Student: The target is phenylalanine ammonia lyase from Rhodotorula, possibly just one domain: MQRAIPVPLPRLLSLLPRNGLGASVYESRWAGKGLPVPTTAAPSSNETCRWDVKKVKLHTDNGKIRARAYGVLHWKGKRITPQDKEYEPIRGGYKYLWQSAVPPQVLIERAQAAAKSREAAPSPAEEAEA

The starting design is an 89-residue minibinder: GVTITAYPSEPYYEYEYDPEFYNPGVRAIVTTSKGNSETFDADDLENMGYRVTRDGDDIELSPINEDVSEKDIKQAMADFVDGDDENNQ

This is the structural model for those sequences.
């Protein structure tokens, strides 16, 4: 199985369904230090270090993907984002490298497998393609 | 515990003059009780739960979240600096 390549956050979000809304993401350096990060099997585990993405503003400017993302930071079972805020800006999206709990390639493979299981062509509007 | 030594650096915008993505030009050396050190910038500090306030060379770090103790913020910083000892062994 191919391992997802760490990328800047705008790029990662562009590859995810709904521009990453609802996804869990983390800085690759957290995993590199051995910190518990979410996995495909447990993408929202409370015991992990992760951002849960709550809002995304994404657009393309001269072929360059730009994004502002907002979410809730969890750190090993503690919510760091203030309780009185629904979300906060996710800082470091351009300068660090990021991965998602469920990698974009896994989502593509799941969608392809689901389509293959159907005999009738599914409605095109029902499938999200990356 | 951790020791945090903050100092000024160059301010910049991560995104297009958006104040929500403004870095006020603060860095901090974070040293853990194990003797490991890493440099955090204002984005790292604010992500981890410190409000970063700068007035010239005077820097103040204060917890953003009243429900998260400063001990928890410092533990998260120490976790990052030291890594997970079980996975780093």

What is the site like?

Tutor: It is rich in positive charge, including R29, K33, R68, R91 and K95. It also offers aromatic surfaces such as W75 and Y94, and exposed loop backbone from G92 to Y94. The binder meets it with loops, two helices and a strand. Every structure and binding effect here is a computational judgment from a predicted complex, not a measurement.

Student: What does the binder substitution R to M at position 27 do?

Tutor: Binding is predicted to stay about level. Neither side chain makes steady target contact from this strand. Elsewhere, binder E16 loses its salt bridge to target R66 without evident cost. The starting design remains the incumbent.

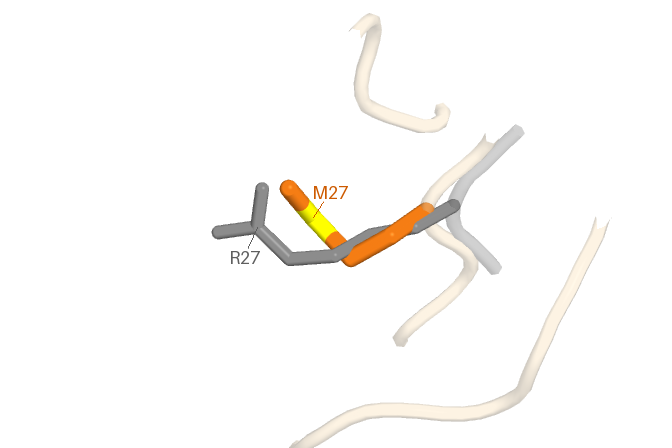
R to M at position 27, with no target residue within drawing range; close-ups show old side chains gray, new ones orange and target residues blue. Only one of the repeated predictions is pictured each time, with dashes for its possible hydrogen bonds; the text follows the consensus of the predictions, so the two can differ.

Student: And M to F at position 48?

Tutor: That is computed to be favorable, and F48 enters the incumbent. Both residues pack against target W75 from the first helix, but a rigid aromatic ring probably fits the indole better than flexible methionine. The gain comes despite binder D43 losing its salt bridge to target R91.

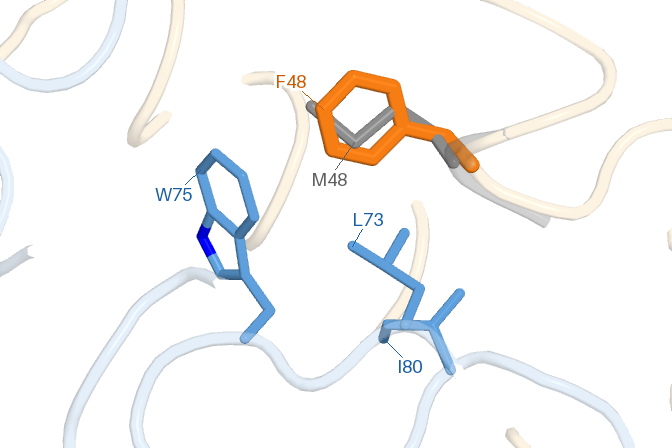
M to F at position 48, with target L73, W75 and I80.

Student: How about N to Y at position 65?

Tutor: The computed effect is neutral, so N65 stays. In this loop, asparagine hydrogen-bonds to the backbone of target I80 and rests against P82. Tyrosine keeps only the packing, suggesting that the bond is dispensable or that the ring compensates.

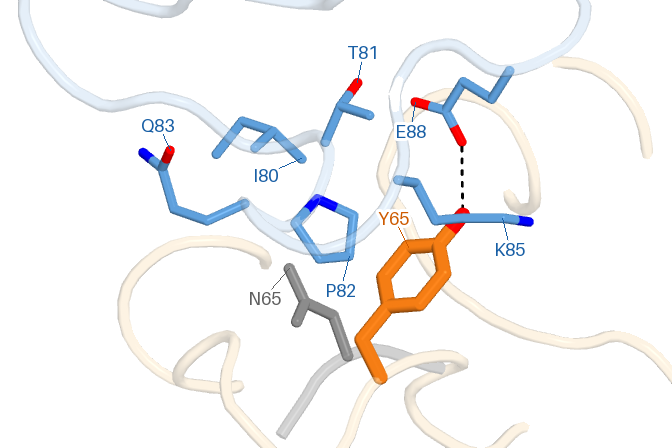
N to Y at position 65, with target I80 to Q83, K85 and E88.

Student: What follows from E to V at position 14?

Tutor: It is predicted to diminish binding sharply. From its loop, E14 hydrogen-bonds to the backbone of target G92, G93 and Y94, which short, nonpolar valine cannot do. The variant has no reliable modelled placement, so its contacts are uncertain.

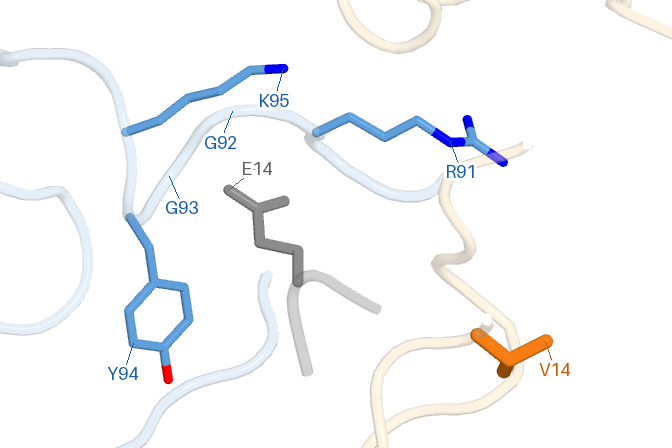
E to V at position 14, overlaid on the earlier pose, with target R91 to K95.

Student: And E to L at position 14?

Tutor: This is computed to be strongly unfavorable too. Leucine only grazes target G92 and Y94, and binder Y15 and E20 lose contacts as well. Extra reach does not replace the hydrogen bonds, so the carboxylate seems to anchor the loop. E14 stays.

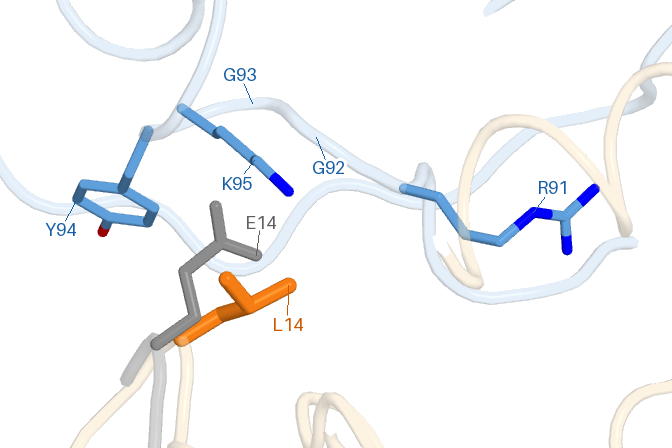
E to L at position 14, with target R91 to K95.

Student: What about E to D at position 46?

Tutor: Shortening this helix residue is predicted to diminish binding, so it is dropped. Aspartate retains glutamate's packing and salt bridge with target R91, but sits near target E88. Repulsion between the two acids may explain the cost.

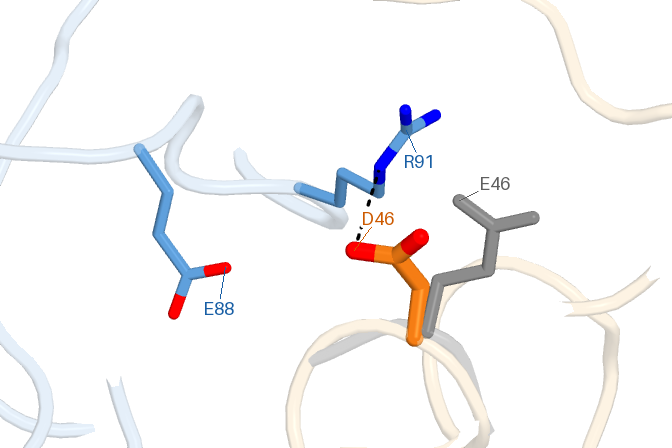
E to D at position 46, with target E88 and R91.

Student: How does F to Y at position 21 fare?

Tutor: The prediction is a large loss of binding, and F21 stays. This loop phenylalanine lies against target R68, Y70 and P89. Tyrosine keeps R68 but trades the others for Y94 and a hydrogen bond to the A67 backbone. Satisfying the hydroxyl seems to displace the ring, and binder Y15 loses packing too.

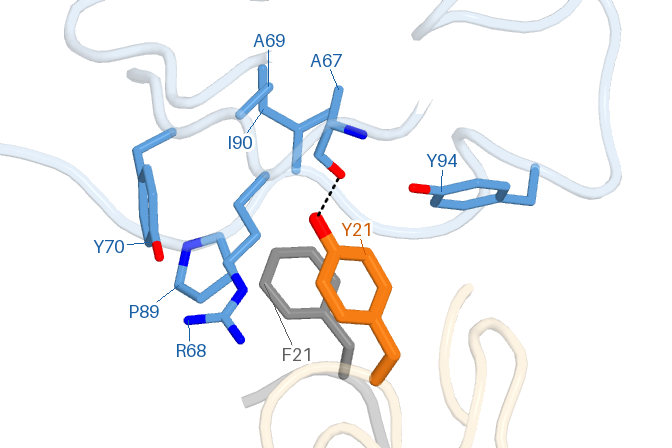
F to Y at position 21, with target A67 to Y70, P89, I90 and Y94.

Student: What happens with D to Q at position 18?

Tutor: It is computed to be highly unfavorable and is discarded. The salt bridge to target R68 becomes a hydrogen bond from a neutral side chain, while binder Y15, E20 and F21 each lose a contact. The charge pair probably helps seat the whole loop.

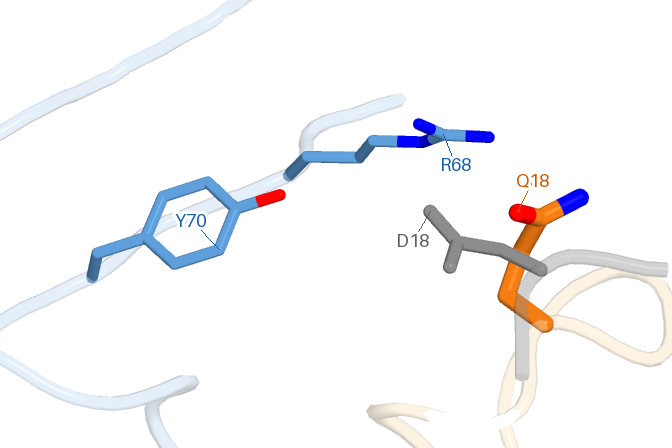
D to Q at position 18, with target R68 and Y70.

Student: And D to Y at position 44?

Tutor: Predicted binding hardly moves, so D44 remains. On the first helix, it pairs with target R29 and hydrogen-bonds to Y96, but lies near acidic E27. Tyrosine hydrogen-bonds to target E27, R29 and W30 and still packs on Y96. The new contacts and relieved repulsion may offset the lost salt bridge.

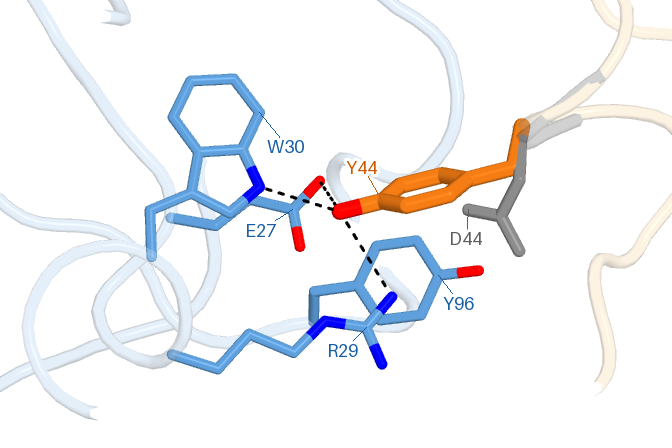
D to Y at position 44, with target E27, R29, W30 and Y96.

Student: What does G to W at position 83 do?

Tutor: It is predicted to diminish binding greatly, and glycine stays. G83 just brushes target K33 and L35. Tryptophan may crowd them or restrict a loop that needs glycine's flexibility, but the complex is too uncertain to tell.

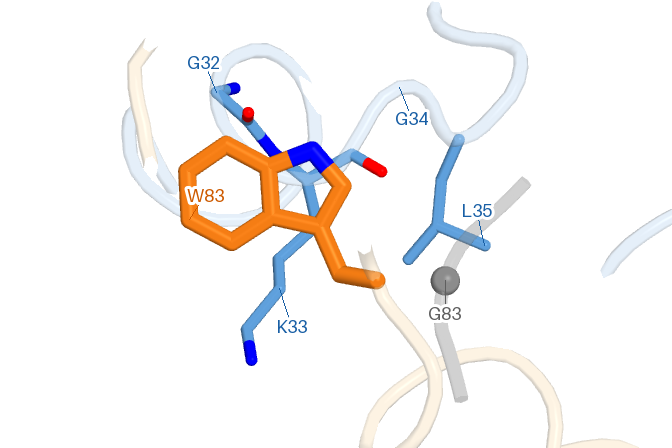
G to W at position 83, with target G32 to L35.

Student: How about E to V at position 16?

Tutor: This is computed to be neutral and is not kept. The loop's salt bridge to target R66 gives way to a glancing contact. As in the first trial, that pair appears expendable.

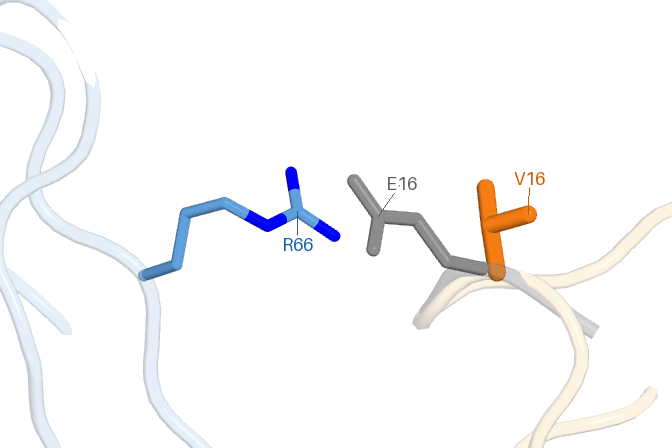
E to V at position 16, with target R66.

Student: And I to Y at position 64?

Tutor: It is predicted to boost binding, so Y64 joins F48 in the incumbent. Isoleucine scarcely reaches target P82 from this loop, whereas tyrosine packs against it and hydrogen-bonds to E88. Ring and hydroxyl both find partners, which plausibly explains the gain. Meanwhile, the salt bridge to target R91 passes from binder E46 to D43.

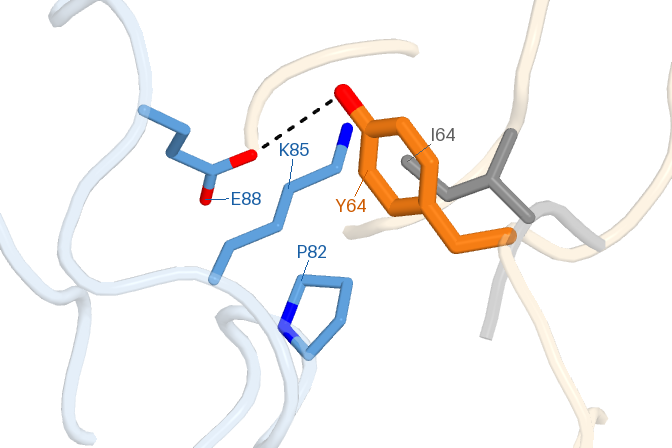
I to Y at position 64, with target P82, K85 and E88.

Student: What does F to Y at position 21 do in this incumbent?

Tutor: Again it is computed to be unfavorable, though less severely, and F21 stays. Tyrosine bonds to the backbone of target A67 and touches Y94, giving up R68, Y70 and P89. The repeated shift suggests that the original ring position matters more than an added hydrogen bond.

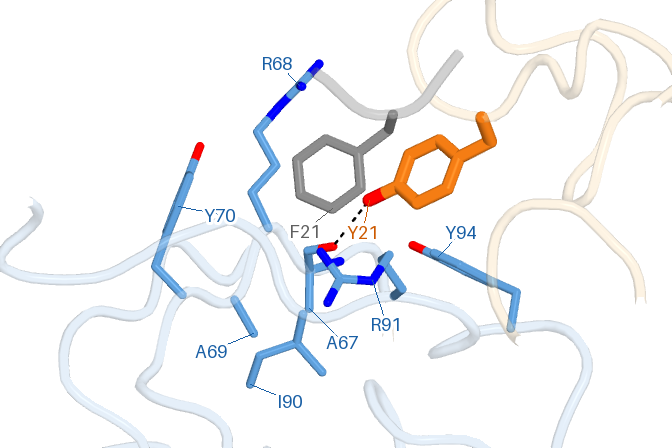
F to Y at position 21, with target A67 to Y70, I90, R91 and Y94.

Student: What about N to Y at position 88?

Tutor: No real change in binding is predicted, and the incumbent stands. Near the binder's C terminus, neither residue holds a steady contact with the target.

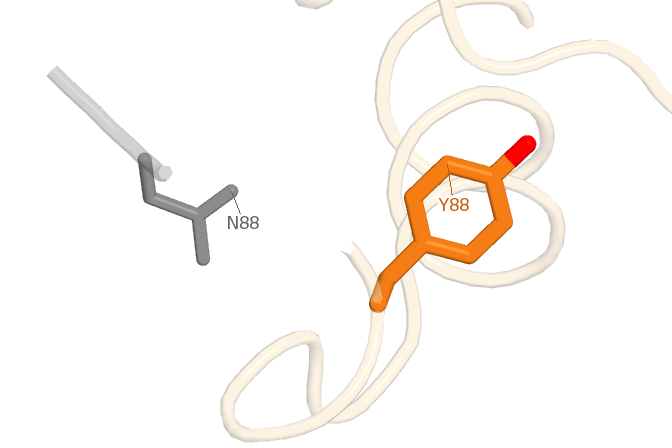
N to Y at position 88, with the old binder overlaid on the new pose and no target residue within drawing range.

Student: And E to R at position 38?

Tutor: The reversal is computed to be very unfavorable, so E38 remains. From its strand, glutamate forms a salt bridge with target K33, while arginine finds no steady partner. Losing that pair and adding positive charge against a basic site may both contribute.

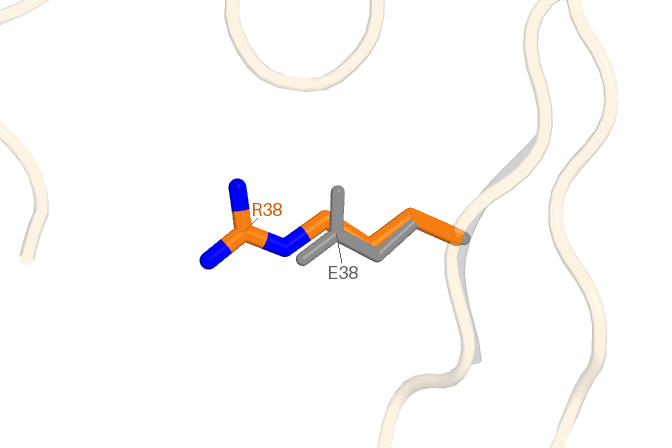
E to R at position 38, with the old binder overlaid on the new pose and no target residue within drawing range.

Student: What comes of N to H at position 47?

Tutor: Predicted binding falls steeply, and N47 stays. Histidine keeps this helix position's packing on target W51 and hydrogen bond to the R91 backbone, but no longer packs on R91. Binder D44 and D79 also lose contacts, while others gain some. The ring may fit poorly, though the contacts do not fully explain so large a drop.

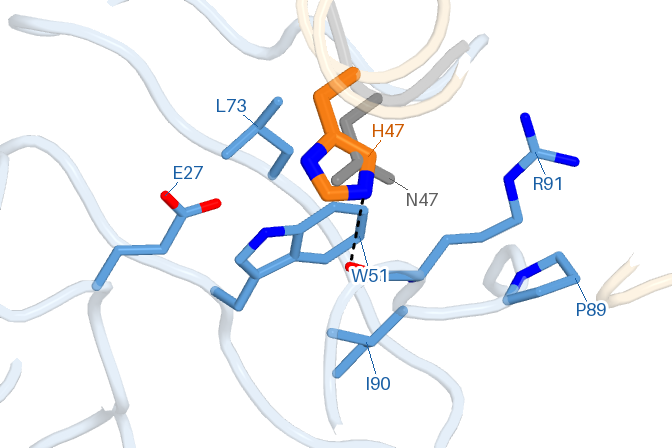
N to H at position 47, with target E27, W51, L73 and P89 to R91.

Student: How about D to Y at position 67?

Tutor: It is computed to make little difference and is not adopted. This loop aspartate touches target Q83 and lies near the like charge of target D84. Tyrosine packs on both, an apparently tidier arrangement that brings no clear gain.

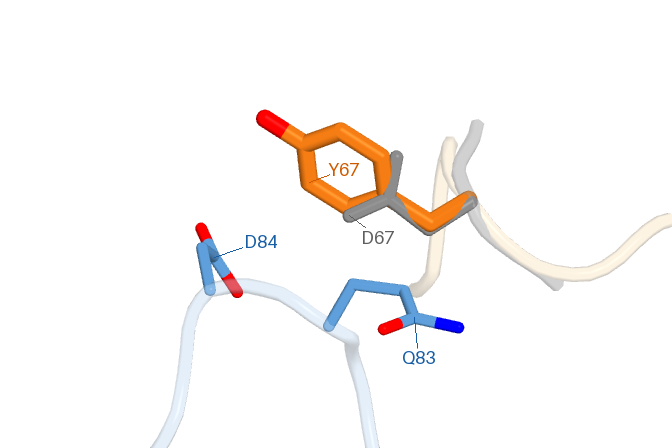
D to Y at position 67, with target Q83 and D84.

Student: And R to H at position 51?

Tutor: Binding is predicted to be much the same, leaving the incumbent unchanged. Arginine on this strand sits near positive target K85, and histidine makes no steady contact. Any repulsion there seems weak.

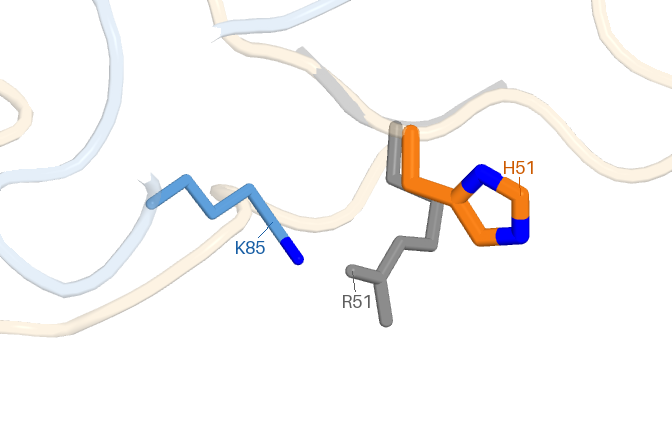
R to H at position 51, with target K85.

Student: What does D to F at position 41 do?

Tutor: The computed result is neutral, so D41 stays. This strand position exchanges a salt bridge with target K95 for packing against it. Binder E14 also loses its bonds to the target G93 and Y94 backbone but pairs with R91, which may compensate.

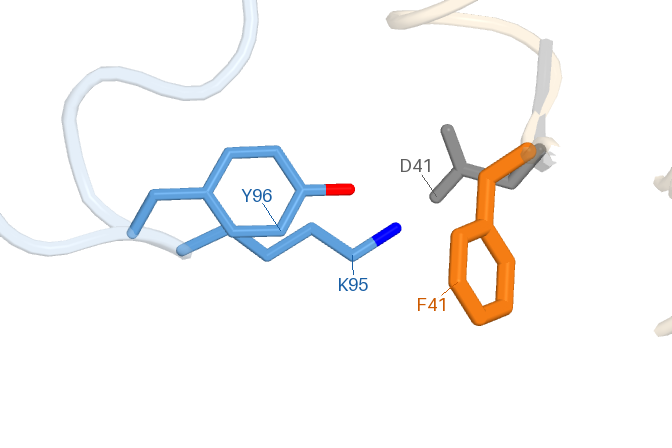
D to F at position 41, with target K95 and Y96.

Student: Which design is best overall?

Tutor: The one carrying M to F at position 48 and I to Y at position 64. It has a confidently modelled interface and is predicted to bind far better than the start: GVTITAYPSEPYYEYEYDPEFYNPGVRAIVTTSKGNSETFDADDLENFGYRVTRDGDDIELSPYNEDVSEKDIKQAMADFVDGDDENNQ

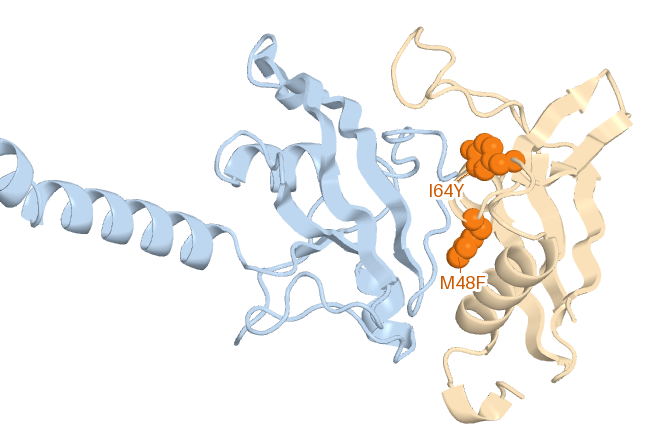
The final complex, with the target pale blue, the binder pale orange and the side chains that differ from the start as orange spheres.

Student: So what does this target want from a binder?

Tutor: The predictions favor well-placed acids: binder E14 at the target's G92 to Y94 backbone, D18 at R68, and E38 at K33. They favor binder F21 against target R68, Y70 and P89, and compact, polar N47 beside W51 and R91. The gains come from aromatic rings with suitable partners, binder F48 at target W75 and Y64 at P82 and E88.

They disfavor aliphatic residues at binder position 14, a neutral amide at 18, a hydroxyl at 21, positive charge at 38, a shorter acid at 46, histidine at 47 and bulk at 83. Positions 16, 27, 41, 44, 51, 65, 67 and 88 tolerate the substitutions tried without predicted benefit, so a salt bridge or an added ring matters only in the places that suit it.